Designing a helical minibinder against NusB

The chemical problem at this site was how to cover nonpolar side chains that lay among charged ones. The target, the transcription antitermination protein NusB from Nitrosomonadales, presented prolines, valine and leucine close to arginines and acidic residues. A binder had to bury the first group while leaving the second with water or suitable partners.

The target sequence was: MLEVQPIKKKKKLVNNRRKSRELVMKSIYRGILNQFDINQIKKDIKDDPDYLKADEIFYHHLFDGIMNNMDQLNNEISSFIDRPIEKLSPIEHSILCISVYELMHDVPTPYKVAINEGVELAKTFGGIDGYKYINGVLDKVAEKRRPLEFLKH

The starting binder, 73 residues long, was: SEALREFRRLRARFRRTLRGIRRVDPRLGRALEEELRPLLYEPDRDYEYYLGRLRELYEKLRAVYREARRRAQ

Predicted structure:
């Protein structure tokens, strides 16, 4: 009998948080396209087939954190893109909100994880090659916002 | 719990080392304080996850402090 509990536990934890990020992306996307009715968005996301598979605490941590900092996040995103923020697709905008929030505020998440998860969201929900744009923007944000992890010693 | 106490002790070491960096390289010290601000003031939760990550970051912070002191000489 193979003992896979350490590998299974580690993979399950990562997948649960990845599912949480996917739900947050859908929540932000809905708010961008319609209106940020936070309570209604949170109510409706419980109907997503993946809701019970996700880390619920991490979903609320990210979504609430993003909503509480949306102006700051948009200002930061604007300073690293080569076009007005209004020209970002709603998908690109939603992903950048999540990843930039993690880079600026969620220090326990390593910067490479924050970038990789943003790239994975772009591969899952974005158009062909949209992940390359996301990766390029996030590399620049991480260099500015994560000097401790970026500095070589 | 023991993990919580260790987390708080390590967080205190972060603060002392950041103060040291700020003395010898104020611009770098302020940048690192901004990066680490959420960790230093975030509510104590998920201590096992934070503790491992905080140890890793502290090793990097100590290395940065040593280099900053060396350059100031």
């Amino acid at each position: 009998m193979l003992e896979v509990q350490p590998i299974k536990k580690k993979k399950k934890l990562v997948n649960n948080r990845r599912k949480s990020r996917e739900l947050v992306m859908k929540s932000i996307y809905r708010g961008i396209l319609n209106q940020f009715d936070i309570n209604q968005i949170k109510k409706d996301i419980k109907d997503d087939p993946d809701y019970l598979k996700a880390d619920e605490i991490f979903y609320h941590h990210l979504f609430d954190g993003i909503m509480n900092n949306m102006d700051q996040l948009n200002n930061e995103i604007s300073s690293f893109i080569d076009r007005p923020i209004e020209k970002l697709s709603p998908i690109e905008h939603s992903i950048l909100c999540i990843s930039v929030y993690e880079l600026m505020h969620d220090v326990p998440t390593p910067y490479k994880v924050a970038i990789n998860e943003g790239v994975e969201l772009a591969k899952t929900f974005g158009g062909i090659d949209g992940y390359k744009y996301i990766n390029g923007v996030l590399d620049k944000v991480a260099e500015k916002r994560r000097p401790l992890e970026f500095l070589k010693h | 719990s023991e993990a919580l106490r260790e987390f708080r002790r390590l967080r205190a070491r972060f603060r002392r080392t950041l103060r040291g960096i700020r003395r010898v390289d104020p611009r770098l010290g302020r940048a690192l304080e901004e990066e680490l601000r959420p960790l230093l003031y975030e509510p104590d939760r998920d201590y096992e996850y934070y503790l491992g990550r905080l140890r890793e970051l502290y090793e990097k912070l100590r290395a940065v402090y040593r280099e900053a002191r060396r350059r100031a000489q």

All structures and binding outcomes here were computed predictions, with no laboratory measurement behind them.

In the starting model, the binder's second and third helices met two stretches of the target, the loop from Asp106 to Pro110 and the segment from Arg146 to His153. The binder's connecting loop reached target His61 and Arg17. Each round made substitutions in the running best and was compared with it, beginning with this design.

1. Following Arg53→Lys, the complex was predicted to be less stable. In the binder's third helix, Arg53 had lain against target Pro108 and Pro110, hydrogen-bonded to the Pro108 backbone and formed a salt bridge with Glu149. The lysine variant could not be placed reliably. Lysine kept the charge, so the flat guanidinium group, with its wider hydrogen-bonding reach, may have mattered more. The starting design stayed.

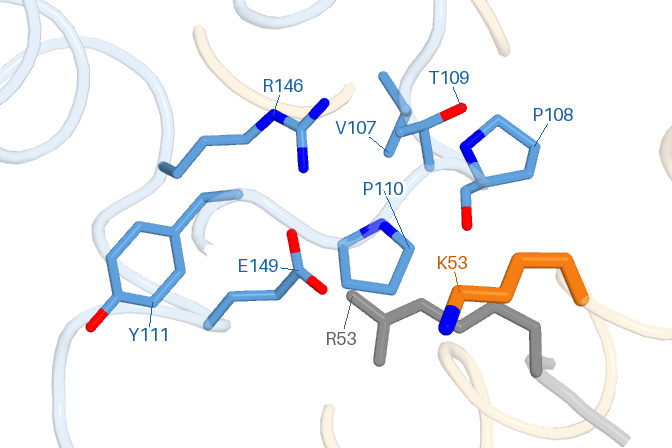
Arg53→Lys near target Pro108, Pro110 and Glu149, with the old side chain gray, the new one orange and target residues blue. Throughout, dashed lines are the polar contacts of just the one model drawn; only those that persist from model to model count as bonds in the text.

2. With Ala31→Leu, Arg53→Tyr and Leu54→Trp, predicted binding was greatly enhanced. Leu31, in the second helix, settled against target Pro147, which alanine had only grazed. Tyr53 covered target Pro110 and hydrogen-bonded to Glu149, removing a positive charge from beside Arg146. Trp54 reached target Val107 and Pro108, where leucine had made no lasting contact. The binder shifted, trading some leucine packing for new contacts, including a salt bridge from its Arg45 to target Asp106. Aromatic rings stack well on prolines, a plausible contribution, although no substitution could be credited alone. All three entered the running best.

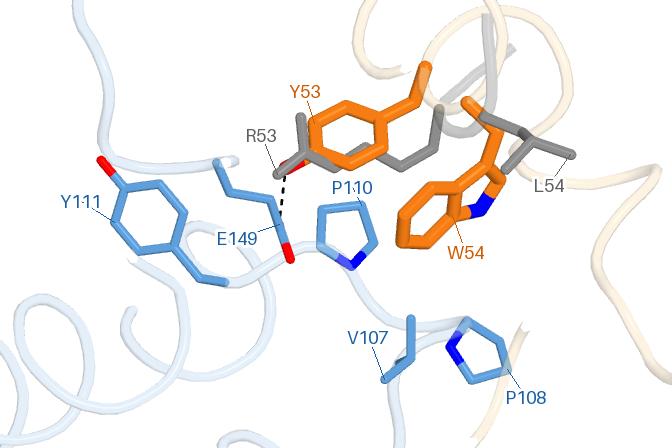
Arg53→Tyr and Leu54→Trp beside target Val107, Pro108, Pro110 and Glu149, with the old binder overlaid on the new pose.

3. Leu57→Gln was likely an improvement in modelled binding. In the third helix, leucine had touched target Leu148 and Glu149; glutamine touched only Glu149. Meanwhile binder Leu36 regained contact with target Leu148, and binder Tyr50 reached target Thr109. A polar amide was probably a better neighbor for the carboxylate, while other residues covered the leucine. Gln57 was carried forward.

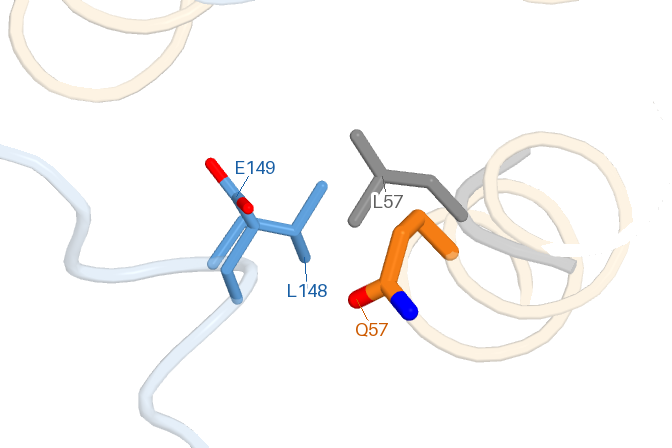
Leu57→Gln beside target Leu148 and Glu149.

4. The variant with Glu2→Ala, Arg45→Lys and Glu48→His, modelled with the target, seemed no different as a binder. Positions 2 and 48 stayed off the interface. In the connecting loop, Lys45 lost arginine's hydrogen bond to target His61 and its salt bridge with Asp106. Those interactions apparently added little net stability, as is common for exposed polar pairs. The running best was unchanged.

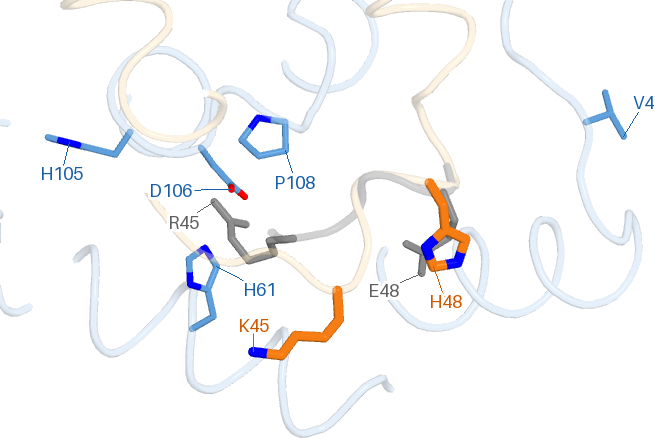
Arg45→Lys and Glu48→His with target His61, Asp106 and Pro108.

5. After Glu34→Ala, Glu35→Pro and Trp54→Arg, the computed complex was far less stable, and no dependable binding arrangement emerged. Glu34 had been uninvolved, but Glu35 had run along target Arg146, Pro147 and Leu148, hydrogen-bonding to the backbone of Leu148 and Glu149. Proline could not supply those bonds and may have distorted the second helix. Arginine also removed the indole that had covered target Val107 and Pro108 and bonded to the Pro108 backbone. Either loss could have been responsible, and the set was dropped.

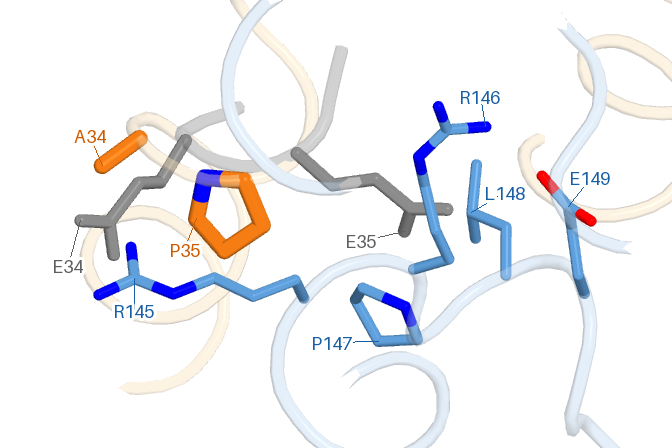
Glu35→Pro and Glu34→Ala near the target stretch from Arg145 to Glu149.

6. In the mutant carrying Glu35→Lys, Arg45→Lys and Tyr50→Met, predicted binding was sharply diminished. The model gave no trustworthy placement. Lys45 had been tolerated in round 4, so suspicion fell on the other two. Lysine could not accept backbone hydrogen bonds as Glu35 had, and methionine lacked the ring that Tyr50 had laid across target Pro108, Thr109 and Pro110. None was kept.

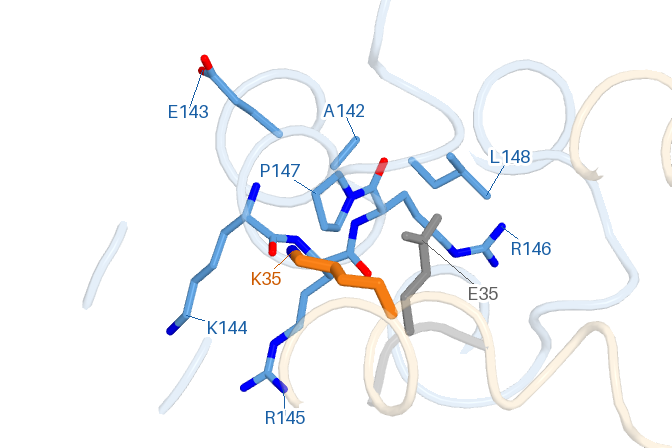
Glu35→Lys near target Arg146, Pro147 and Leu148, with the variant overlaid on the earlier pose.

7. Lys60→Glu was likely a major setback for predicted binding. From the third helix, lysine had hydrogen-bonded to the backbone of target Glu149 and Leu151 and rested against His153. With glutamate, the binder's position became uncertain. Backbone carbonyls need a donor, and a carboxylate would offer none while adding negative charge near target Glu149. Lys60 stayed.

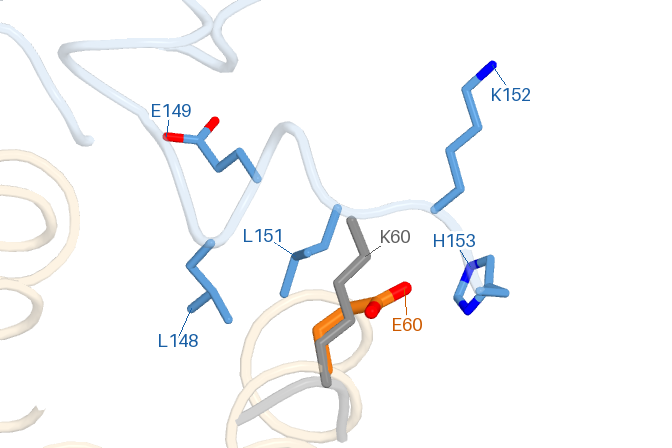
Lys60→Glu near target Glu149, Leu151 and His153, with the variant overlaid on the earlier pose.

8. Modelled with Leu4→Val, Leu36→Phe and Glu48→Pro, the design appeared to be a much weaker binder. Phe36 still met target Leu148, but binder Leu32 lost that contact and binder Lys60 gained it. Positions 4 and 48 remained clear of the target. The larger ring may have crowded its neighbors, or the other substitutions may have disturbed the binder's fold; these modest contact changes did not explain so large a drop. The variant was discarded.

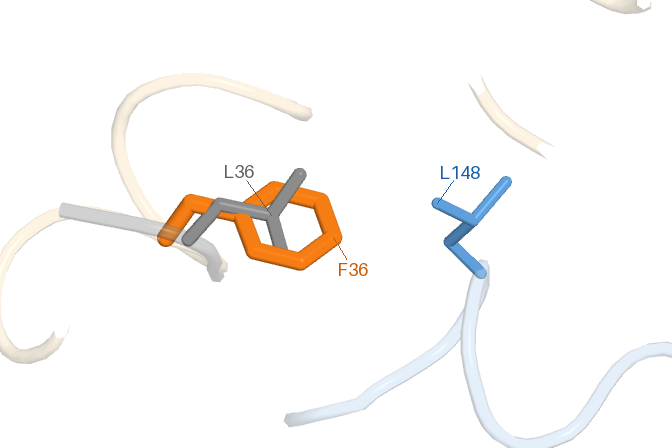
Leu36→Phe against target Leu148.

9. Following Tyr49→Arg, Tyr53→His and Gln57→Leu, the complex was predicted to be less stable. Position 49, early in the third helix, gave up packing on target Lys10 and Leu13 and brought a positive charge near Arg17. His53 preserved tyrosine's contacts, while Leu57 touched target Leu148 again. Binder Leu31 lost target Pro147, and binder Trp54 lost target Glu149. Reversing the favorable substitution of round 3 probably contributed, and the running best stood.

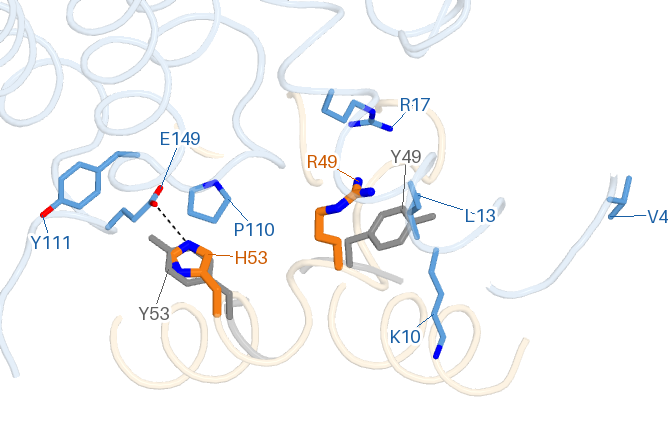
Tyr53→His and Tyr49→Arg with target Lys10, Leu13, Arg17, Pro110 and Glu149.

10. With Phe7→Trp, Tyr49→Arg and Tyr50→Trp, computed binding was enhanced. Trp50 retained tyrosine's contacts with target Pro108, Thr109 and Pro110 and extended to Val113. Arg49 left target Lys10 and Leu13 to lie against Arg17 despite their like charges, and Trp7, in the first helix, stayed away from the target. Broader coverage by the indole was the most natural explanation, particularly as Arg49 had also appeared in the weaker variant of round 9, but it was not tested alone. All three joined the running best.

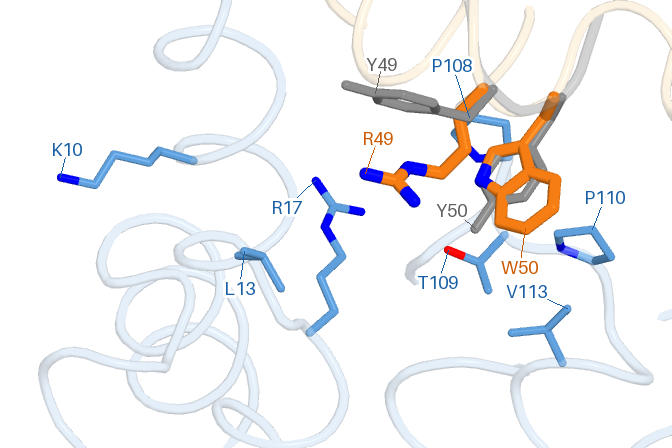
Tyr50→Trp and Tyr49→Arg with target Arg17, Pro108, Thr109, Pro110 and Val113.

11. Gln57→Ile, Ala63→Asp and Glu67→Arg together were likely a setback in modelled binding. Positions 63 and 67 made no persistent target contact before or after. Ile57 added packing on target Leu148, as leucine had, but again placed hydrocarbon beside Glu149. The result fitted a preference for a polar side chain there, and the set was not retained.

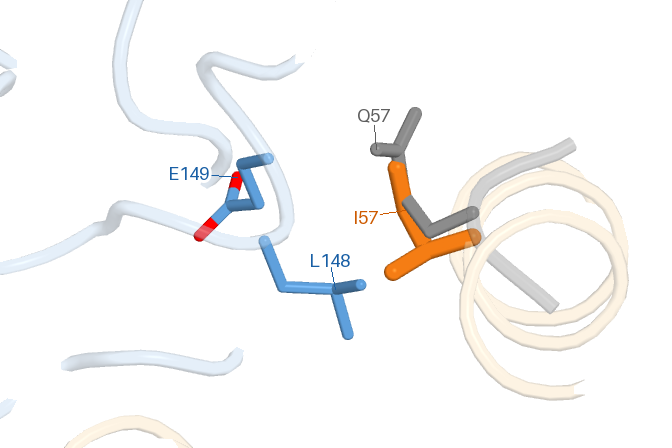
Gln57→Ile beside target Leu148 and Glu149.

12. The Arg45→Tyr variant, in the computed complex, seemed a far weaker binder. Arginine had touched target His61 and paired with Asp106; with tyrosine, no convincing pose was found. Since lysine had shed those contacts harmlessly in round 4, the broken salt bridge seemed an insufficient explanation. Losing the positive charge or fitting a stiff ring into the loop may have mattered. Arg45 remained.

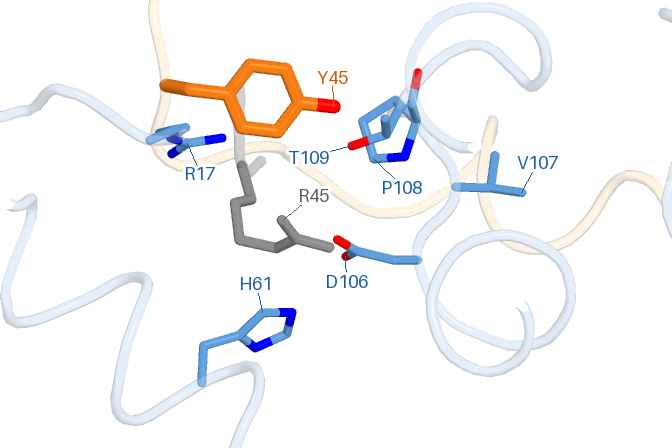
Arg45→Tyr near target His61 and Asp106, with the variant overlaid on the earlier pose.

13. After Glu35→Ser, Leu36→Lys and Tyr53→Asp, the predicted complex was much less stable. The binder moved to a different site, with Ser35 and Lys36 near target Phe125 and Gly126, and Asp53 paired with target Lys132. The substitutions had removed a backbone-binding carboxylate, a leucine on target Leu148 and a ring on target Pro110, presumably leaving too little to hold the original site. The variant was set aside.

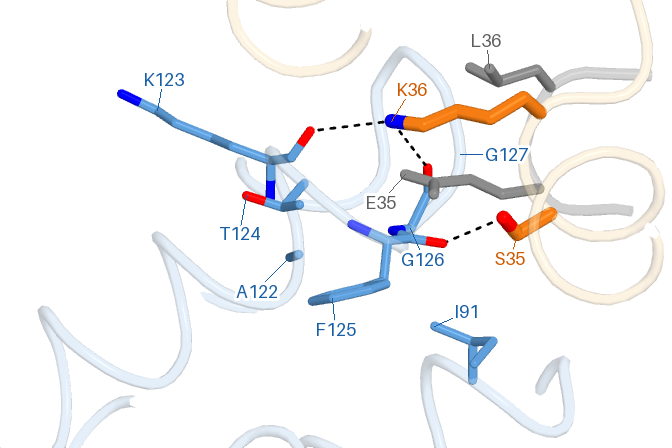
Glu35→Ser and Leu36→Lys near target Ile91, Lys123, Phe125 and Gly126, with the old binder overlaid on the new pose.

14. In the mutant with Phe14→Leu, Arg45→Tyr and Tyr53→Phe, modelled binding was diminished. Position 14 lost a marginal contact with target Leu148. Tyr45 touched target His61 without pairing with Asp106. Phe53 kept tyrosine's packing but lacked the hydroxyl that had bonded to target Glu149, and binder Gln57 lost that residue too. The contacts did not show why this variant suffered less than Arg45→Tyr alone, so the hydroxyl's value remained uncertain. Nothing was carried forward.

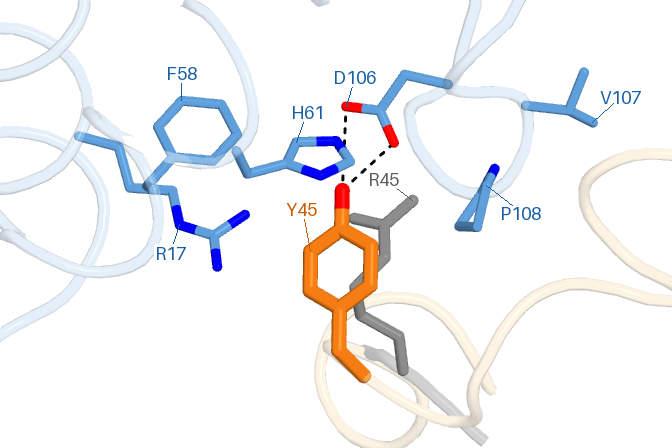
Arg45→Tyr with target Arg17, His61 and Asp106.

15. Arg37→Lys, Gly52→Pro and Gln57→Ile were likely a step backward for predicted binding. Neither position 37 nor 52 engaged the target, and Ile57 again touched target Leu148 and Glu149. Proline may have strained the third helix, but isoleucine was the feature shared with round 11, which strengthened the case for glutamine. The running best held.

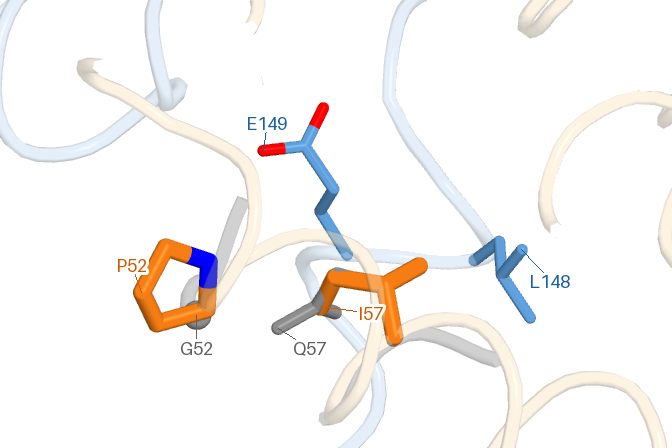
Gln57→Ile and Gly52→Pro with target Leu148 and Glu149.

16. Modelled with Leu31→Ile, Tyr53→Arg and Gln57→Gly, the design looked a much weaker binder, with no reliable placement. The substitutions altered the contact with target Pro147, took the ring off target Pro110 and removed a side chain beside target Glu149. Arginine had occupied position 53 at the start, but may have fitted the remodelled interface poorly, and glycine tends to loosen helices. The causes could not be separated, and all three were dropped.

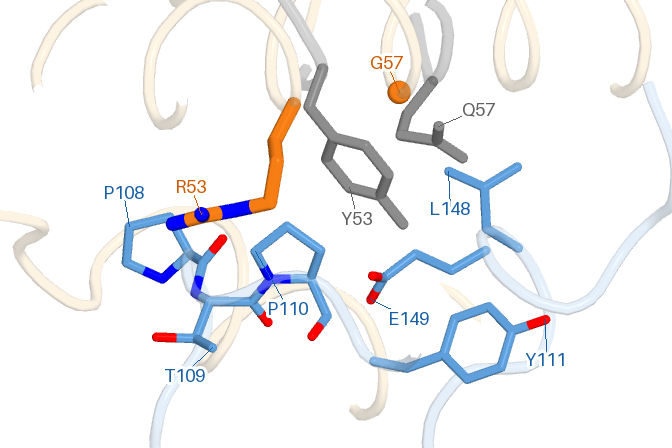
Tyr53→Arg and Gln57→Gly near target Pro110, Leu148 and Glu149, with the variant overlaid on the earlier pose.

17. Following Leu61→Tyr, the complex was predicted to be far less stable. Tyrosine still reached target Leu148 from the third helix, but the binder shifted. Its Leu31 left target Pro147, and its Glu35 lost both target Arg146 and the hydrogen bond to the Leu148 backbone. The space around target Leu148 was apparently too tight for the larger, hydroxyl-bearing ring. Leu61 stayed.

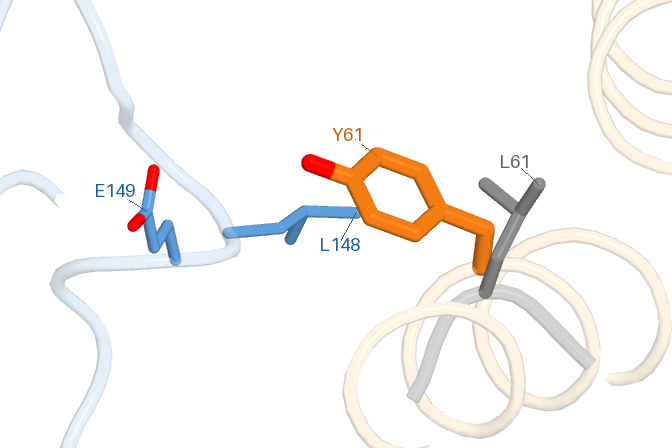
Leu61→Tyr beside target Leu148 and Glu149.

18. With Leu31→Arg, Leu39→Glu and Arg49→Gln, predicted binding was greatly diminished. Arg31 still touched target Pro147, Glu39 pressed on target Val107 where leucine had only brushed it, and Gln49 moved from target Arg17 to Lys10. The pose shifted, and binder Trp50 lost target Thr109. Placing charges against nonpolar surface probably cost more than any relief of repulsion near target Arg17. The set was rejected.

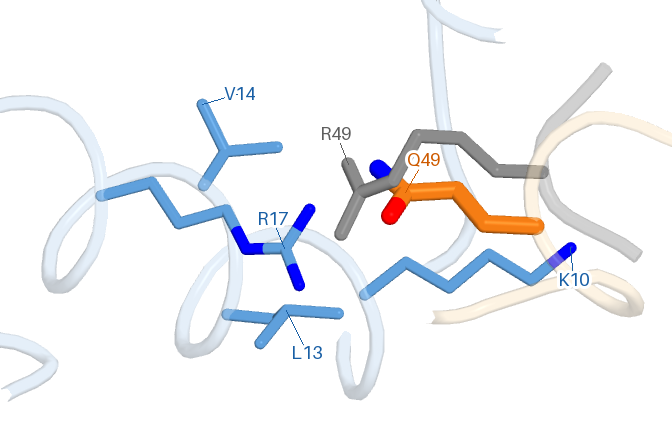
Arg49→Gln among target Lys10, Leu13, Val14 and Arg17.

19. Glu35→Gly was likely a severe setback for computed binding. Glycine lost the backbone hydrogen bonds and the packing along target Arg146 to Leu148, only skimming Lys144 and Arg145. The binder slid, forming some new contacts but losing those of its Leu32 with target Leu148 and its Pro38 with target Val107. This single substitution suggested that Glu35 held the interface in register despite the like charge of nearby target Glu149, although added helix flexibility may also have contributed. Glu35 was kept.

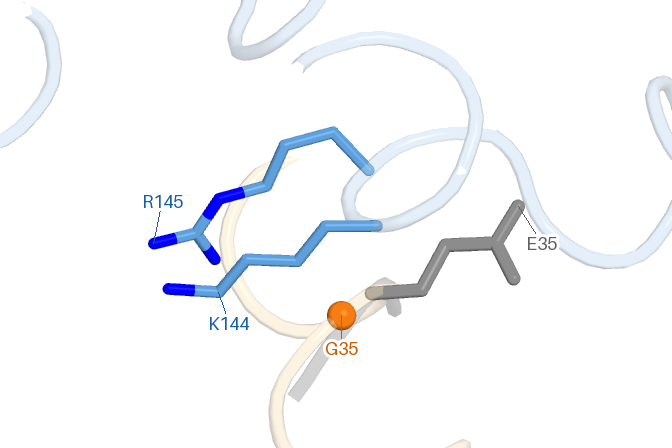
Glu35→Gly near target Lys144 and Arg145, with the old binder overlaid on the new pose.

The best design overall came from round 10 and combined Phe7→Trp, Ala31→Leu, Tyr49→Arg, Tyr50→Trp, Arg53→Tyr, Leu54→Trp and Leu57→Gln. It was predicted to bind far better than the starting design, with a confidently modelled interface.

Its sequence was: SEALREWRRLRARFRRTLRGIRRVDPRLGRLLEEELRPLLYEPDRDYERWLGYWREQYEKLRAVYREARRRAQ

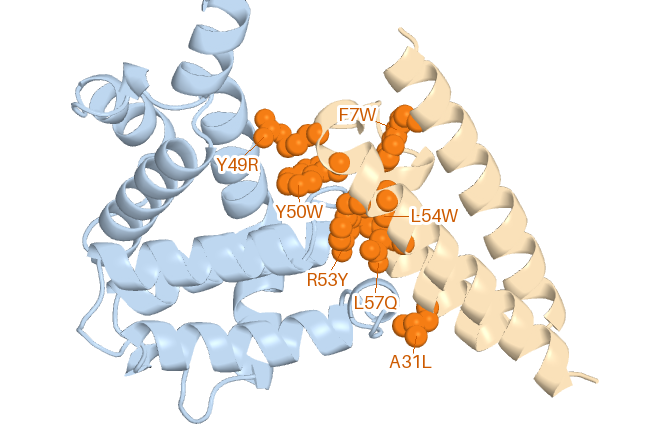
The whole final complex, with the target pale blue, the binder pale orange and side chains that differ from the start as orange spheres.

The predictions favored aromatic side chains at binder positions 50, 53 and 54, covering target Val107 to Pro110 and Val113, although these always arrived alongside other substitutions. They favored leucines at binder positions 32, 36 and 61 around target Leu148, and another at 31 on target Pro147. The main polar anchors appeared to be a carboxylate at 35 and a lysine at 60, both bonded to the target backbone, with glutamine at 57 beside target Glu149. Position 45 tolerated arginine or lysine but fared poorly with tyrosine.

The models argued against bulky rings around target Leu148, aliphatic residues at binder position 57 and removing or reversing the charges of the anchors. Less directly, they discouraged charges on the nonpolar patches and proline or glycine substitutions in the binding helices.